Q: The target is a NUDIX domain-containing protein from the Terrabacteria group.

Target sequence: MFIVNVEGAIRKDGRWLLIRRGAAEEHAAGTLALVGGKVETQGAESSILELTLRREIAEEVGVSVARDMRYAHSTSFVTDRGAPVVNVVFACFWESGEAFAASPDEVAELVWLTTEEALRRPDVPEWTRDSLKRAEEALVGLNGQAGRL

Starting minibinder: DPEFFRALRRAIRLFLKRFRKMLRKFLRRLRRGRGDFDQFFRGARALFPFYVDELAAGNLPPAR

Predicted starting complex, target first:
Amino acid sequence: MFIVNVEGAIRKDGRWLLIRRGAAEEHAAGTLALVGGKVETQGAESSILELTLRREIAEEVGVSVARDMRYAHSTSFVTDRGAPVVNVVFACFWESGEAFAASPDEVAELVWLTTEEALRRPDVPEWTRDSLKRAEEALVGLNGQAGRL
Amino acid sequence: DPEFFRALRRAIRLFLKRFRKMLRKFLRRLRRGRGDFDQFFRGARALFPFYVDELAAGNLPPAR
């Protein structure tokens, strides 16, 4: 049975929000990552990926993003415990609220970085770098026709 | 409208489920001397509008 995880590359003023995982986190402690969480269901629901992501963003960093999200890419991997995961990444657009560690056990710090800045940091792992590149590509297509996002 | 009230009840139930999780985590930190009341209340203030907005948008289907 696959775990379905969603992550949001949250865009505001030309920068992406990254969070540092807490030292007590089971996986990837101390690295910069995207906000996200596991899909949970309590019945038949439409747009479950987007609904889950907006909820996780509010819970973890206290901000609201626009409903219109752009699919960036998806990946799969197997956890250290052997659990198969599908991860879906969206580019999300900040709408309101100031980001803070609303879930302090999971978020040690927050930082707003341009794509270029994130790609130069040694504490941004390869999979986060890949997700930001794909999120940027999704925006570039839109910016060429719909203006700056 | 019976469908609206069913959706409202579901929205309340879902919010309370998430709020209880937030509260449990806060209480655990408080017992360890790491409680931050401002952070907790800011978190609650951020979570509540999410459920209001999703209910208003018709994205929280009624309970069965």

A: All structures and binding effects here are computed, not measured, and would need confirming by experiment.

Q: The first candidate combines R18->E and D53->A. Binder R18 forms salt bridges with target E40 and E59 and lies against the like-charged R55, while binder D53 makes a backbone hydrogen bond to target R67. What would you expect the pair to do to binding?

A: Probably weaken it greatly. No reliable bound arrangement emerges. Glutamate at 18 would plausibly repel the two target acids, though the effects of the two substitutions cannot be separated.

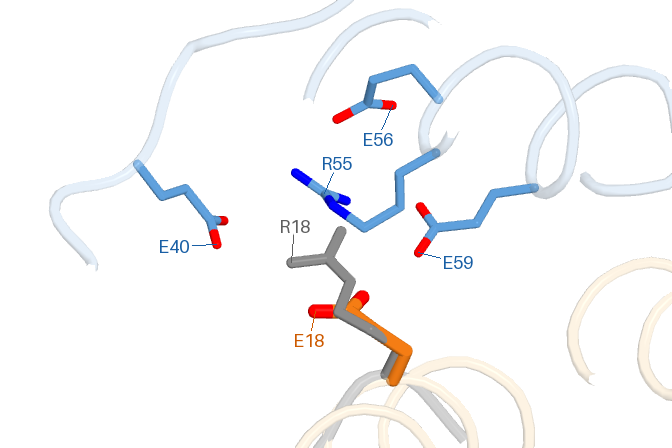
R18->E near target E40, R55, E56 and E59, with the old side chain gray, the new one orange and target residues blue. Throughout, dashed lines are the polar contacts of just the one model drawn; some don't hold up in repeat predictions, and the text doesn't count them.

Q: Binder F50, in helix 2, rests against target L51, R54 and R55. Should F50->E go into affinity maturation?

A: No; it is predicted to undermine binding severely. The binder has no convincing placement. The ring probably covers the leucine and the arginines' hydrocarbon stems, a job that a complementary charge cannot do.

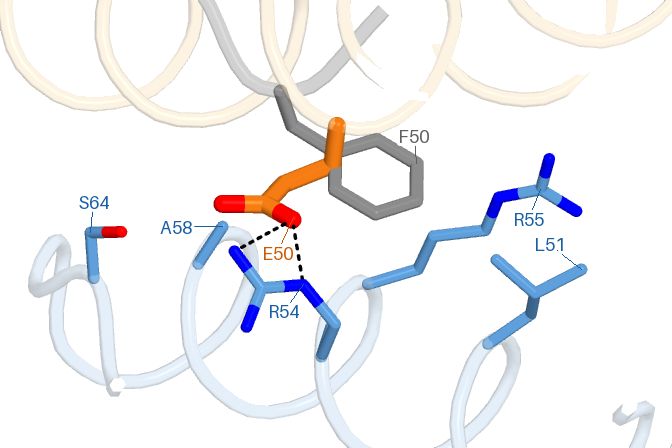
F50->E beside target L51, R54, R55, A58 and S64.

Q: How does F50->D, replacing that same ring, fare against the best design so far?

A: It fares far worse in the prediction. Again the complex is uncertain. Both acids fall short despite the neighboring arginines, suggesting that this patch needs nonpolar bulk.

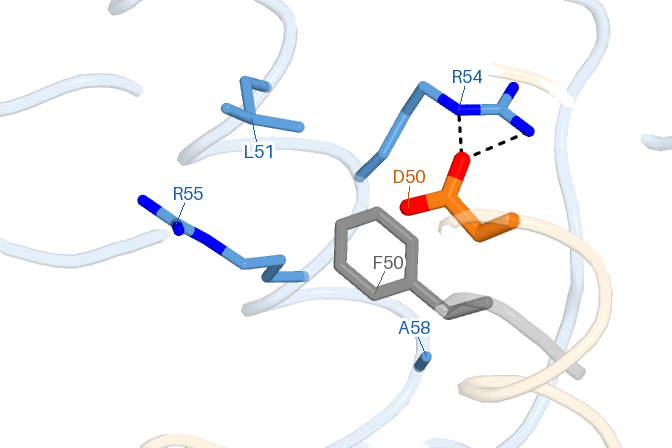
F50->D beside target L51, R54, R55 and A58.

Q: Binder L14, in helix 1, has no lasting target contact. True or false: L14->P would cost some binding.

A: True, predicted binding drops. Proline makes no lasting contact either. It lacks the backbone hydrogen that a helix uses for bonding, so it may distort the helix carrying binder R18.

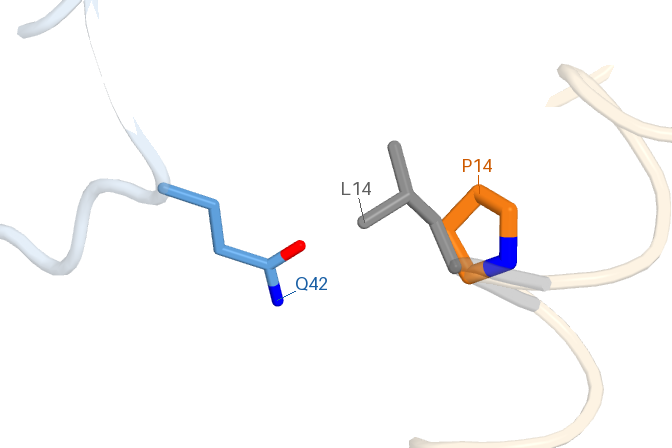
L14->P near target Q42.

Q: Binder K21, also in helix 1, has no regular partner on the target. After K21->R, does the binder attach better?

A: No, it is expected to attach about as before. Arginine forms a salt bridge with target E40, which may add little because binder R18 already pairs with that acid. The starting design stays.

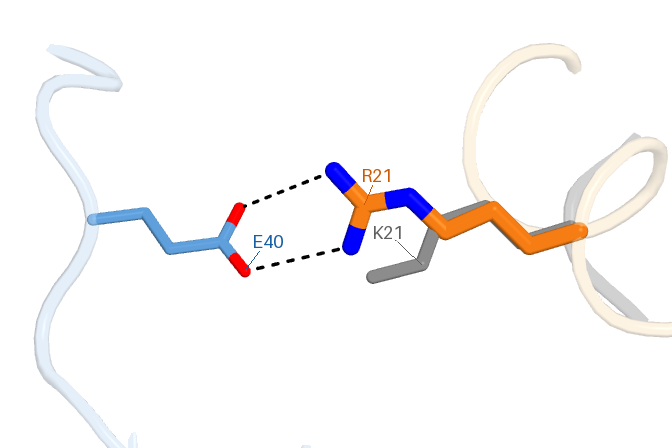
K21->R near target E40.

Q: In helix 2, binder Q39 lies against target F100 and P104 and hydrogen-bonds to the A101 backbone. Binder E54 touches target L51 and pairs with R54 and R67. What would Q39->W with E54->D do to binding?

A: Probably weaken it sharply. The model gives no trustworthy complex. Tryptophan may crowd the target loop, or the shorter aspartate may miss the arginines; either could be responsible.

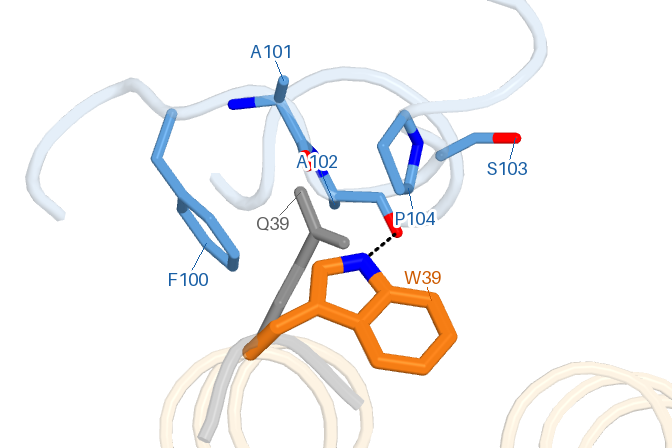
Q39->W beside the target loop from F100 to P104.

Q: Should R18->M, replacing the arginine that bridges target E40 and E59, be carried forward?

A: No; it seems to undermine predicted binding badly. No dependable binding mode remains. Methionine is long but uncharged, so this single substitution suggests that the salt bridges matter greatly.

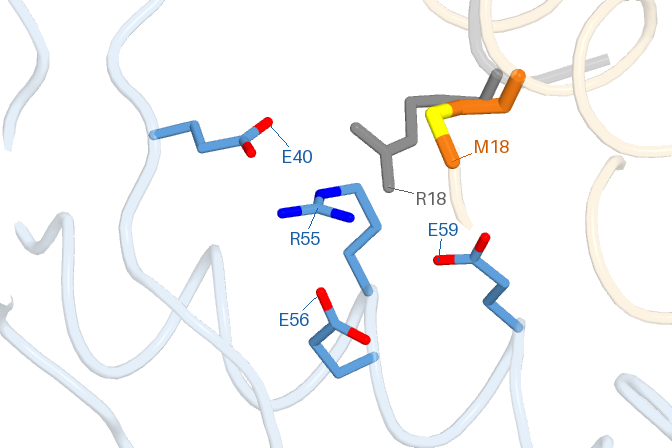
R18->M among target E40, R55, E56 and E59.

Q: Binder A46, in helix 2, sits against target G62. How does A46->Q compare with the best design so far?

A: It is predicted to fare far worse. Glutamine still touches G62, and binder R29 and Q39 gain packing on target D105 and A101, respectively. Those contacts don't explain the drop, though such a close approach to glycine may suit only a small side chain.

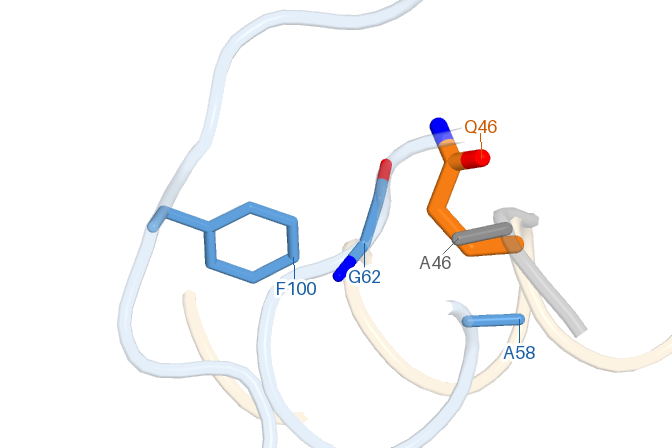
A46->Q near target A58, G62 and F100.

Q: Binder R28, in helix 1, pairs with target D105, while A63 in the binder's tail has no stable contact. True or false: R28->K with A63->L would cost binding.

A: False; computed binding is retained. Neither new residue holds onto the target, so that salt bridge looks dispensable, perhaps because binder R29 also pairs with D105. Neither substitution is kept.

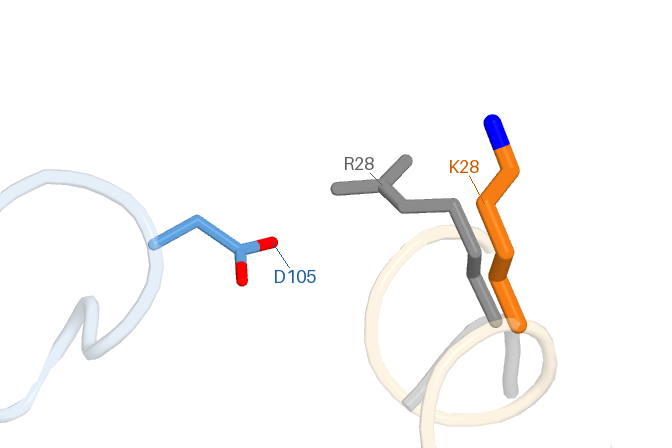
R28->K near target D105.

Q: Binder Q39 meets target F100, A101 and P104, and P61 in the binder's tail grazes target E45. After Q39->R and P61->E, does the binder attach better?

A: Yes, it is modelled to attach better, and this becomes the best design so far. R39 keeps glutamine's contacts and adds target A102. Binder E61 has no steady partner, but A63 now rests on target E45. The gain could come from either end of the interface.

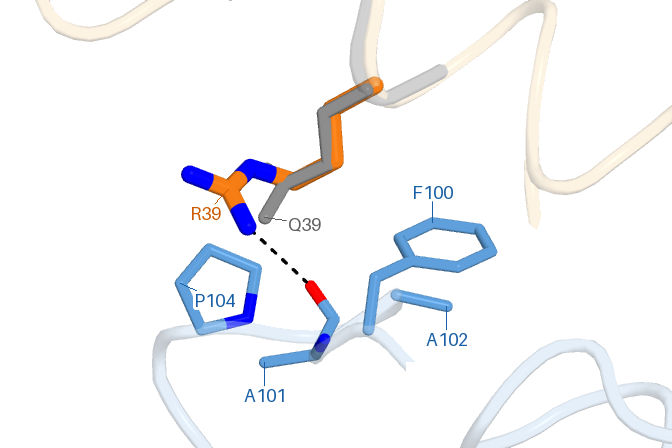
Q39->R beside target F100, A101, A102 and P104.

Q: Binder M22, in helix 1, only brushes target E59. What would you expect from M22->K?

A: Probably stronger binding, by the prediction, so it is kept. Lysine hydrogen-bonds to the backbone of target A102, while binder R39 loses its packing there. An amine likely suits this polar, acidic neighborhood better than methionine does.

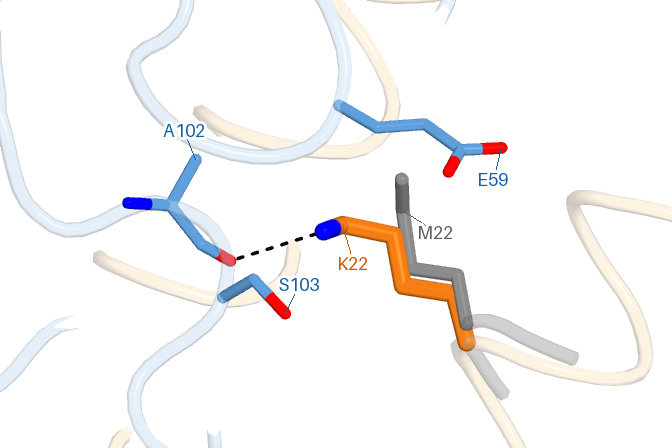
M22->K near target E59, A102 and S103.

Q: Binder R42, in helix 2, leans on target F100. Should R42->A go into affinity maturation?

A: No; it is expected to undermine binding. Alanine still touches F100, but presumably covers less of the ring than arginine's long side chain does.

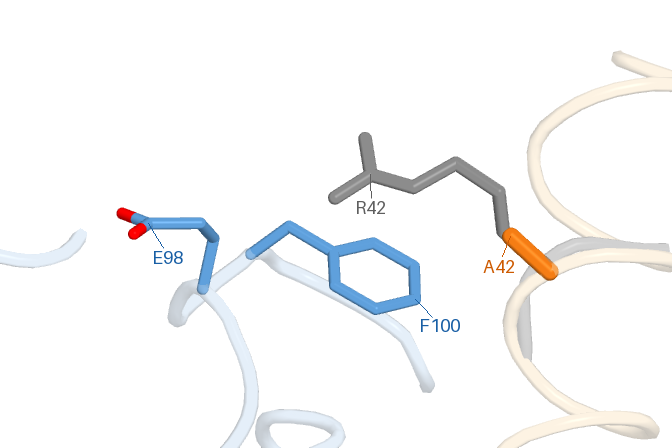
R42->A near target E98 and F100.

Q: Binder Y51, in helix 2, makes only glancing contact with target R55. How does Y51->E fare?

A: Far worse, in the computed comparison. The binder cannot be placed with confidence. So slight a contact hardly explains that; tyrosine may instead support the binder's own fold.

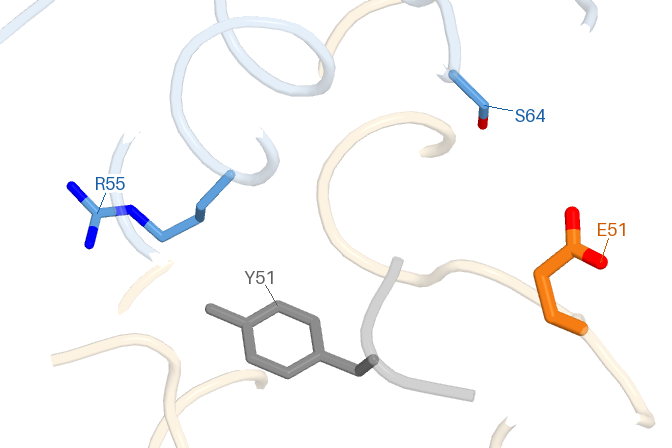
Y51->E near target R55 and S64, with the variant laid onto the earlier design's pose.

Q: Binder K17, in helix 1, has no persistent contact, and R42 rests on target F100. True or false: K17->Q with R42->N would cost binding.

A: True, much predicted binding is lost. Binder Q17 skims target Q42, while N42 touches target F100 and A102 and bonds to the latter's backbone. The binder shifts, gaining salt bridges to target E40 and E45, but its K22, K25 and R29 lose their respective contacts with target A102, E106 and P104. That looser hold on the loop may be the cause, with neither substitution singled out.

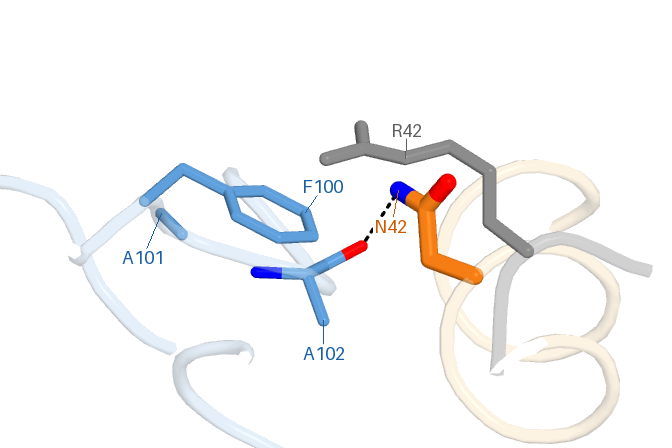
R42->N near target F100, A101 and A102, with the old binder laid onto the new pose.

Q: Binder I12, in helix 1, has no regular target contact, and K22 bonds to the target A102 backbone. After I12->L and K22->M, does the binder attach better?

A: No, it is predicted to attach less well. Neither new residue engages the target steadily. Contacts appear elsewhere with target Q42, E40 and A102, while binder L47 leaves target E59. Losing lysine is the likelier cause, given its earlier benefit alone.

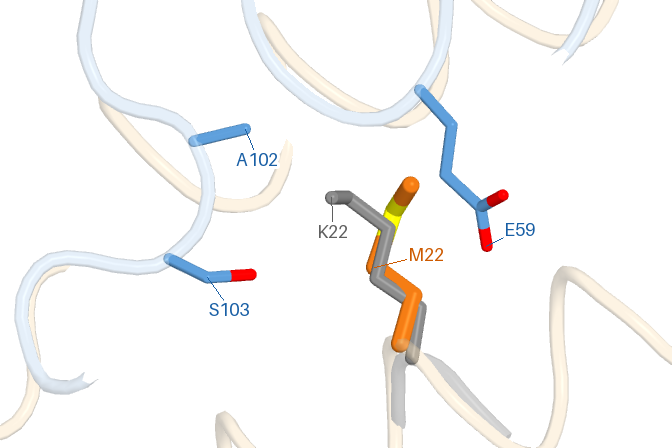
K22->M near target E59, A102 and S103.

Q: Binder P49 sits in helix 2 without a lasting target contact. What would P49->N do to binding, if anything?

A: Probably strengthen it, the prediction says, and it joins the best design so far. Asparagine has no lasting contact either, so the benefit looks indirect: removing proline may steady the helix beside binder F50.

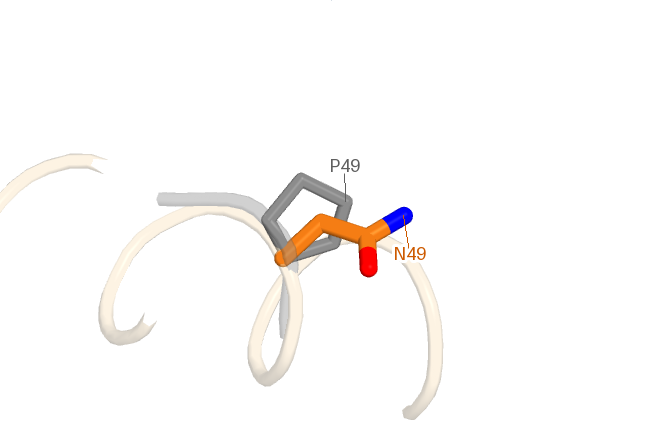
P49->N, with no target residue close enough to draw.

Q: In this design, binder K21 forms a salt bridge with target E40. Should K21->S be carried forward?

A: It is optional; predicted binding seems unaffected, and lysine stays. Serine gives up the bridge. As with arginine earlier, pairing with E40 from this position appears to matter little.

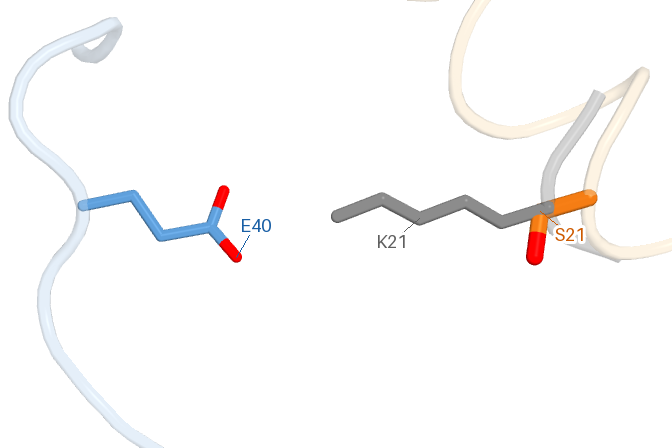
K21->S near target E40.

Q: Binder R10, in helix 1, now bonds to the backbone of target Q42, and binder R39 lies along target F100, A101 and P104. How does R10->K with R39->Q fare?

A: About equally in the model, so neither is adopted. K10 pairs with target E45, which binder A63 also comes to touch. Q39 bonds to the target A101 backbone and meets P104. Arginine at 39 thus looks replaceable, although the two substitutions could offset each other.

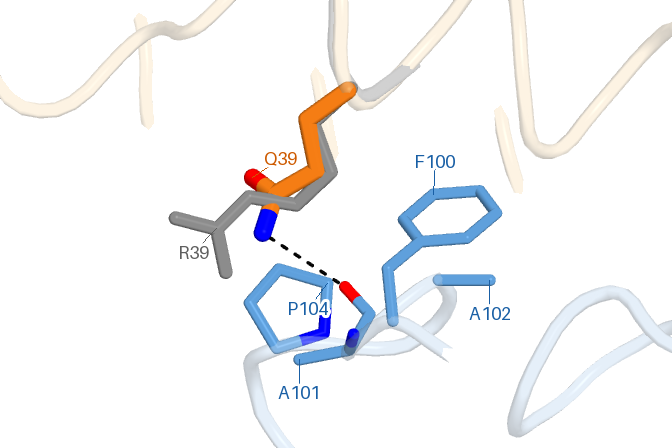
R39->Q beside target F100, A101, A102 and P104.

Q: Binder G43, in helix 2, scarcely reaches target F100 and A102. True or false: G43->I would cost binding.

A: True, computed binding falls. Isoleucine packs against both, but binder K22 trades its A102 bond for salt bridges with target E59 and E60. Binder R29 and R39 also lose packing on target P104 and A101, respectively. The added bulk may wedge that loop away.

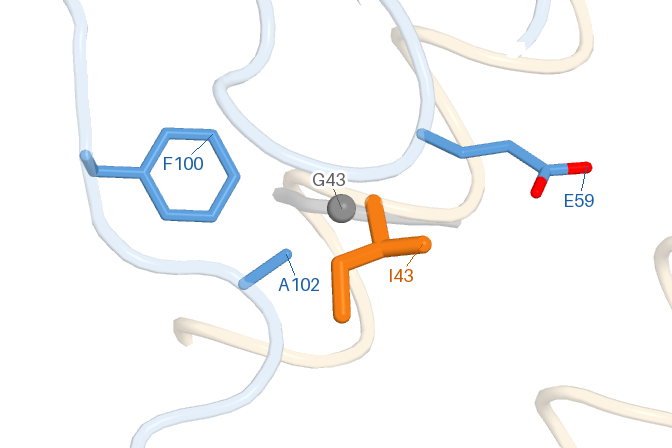
G43->I near target E59, F100 and A102.

Q: Which design is best overall?

A: The one carrying M22->K, Q39->R, P49->N and P61->E, which is predicted to bind far better than the start, with a confidently modelled interface.

Final sequence: DPEFFRALRRAIRLFLKRFRKKLRKFLRRLRRGRGDFDRFFRGARALFNFYVDELAAGNLEPAR

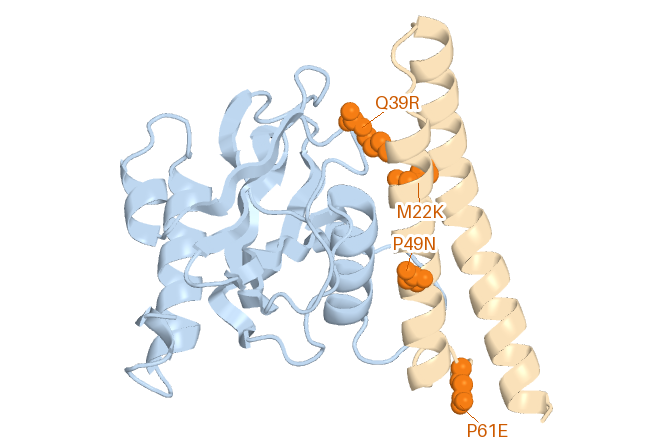
The final complex, with the target pale blue, the binder pale orange and side chains that differ from the start as orange spheres.

Q: What does this target want from a binder?

A: The predictions favor a positively charged helix 1 facing the target's acids. Binder R18 appears central, bridging target E40 and E59, and lysine at 22 reaches the target A102 backbone. Binder K25 and R29 pair with target E106 and D105, though neither is tested by substitution. The bridges from binder positions 21 and 28 seem expendable.

On helix 2, they favor close packing: an aromatic F50 against target L51, R54 and R55, a long R42 over target F100, and arginine or glutamine at 39 beside target P104. Binder E54 complements target R54 and R67. Binder positions 43 and 46 do best small, and Y51 is worth keeping despite its slight contact.

They argue against removing the positive charge at 18, placing acids at 50 or 51, adding bulk at 43 or 46, and having proline at helical positions 14 or 49. Extra contacts alone do not ensure better predicted binding, especially when existing ones with the target's F100 to E106 loop are lost.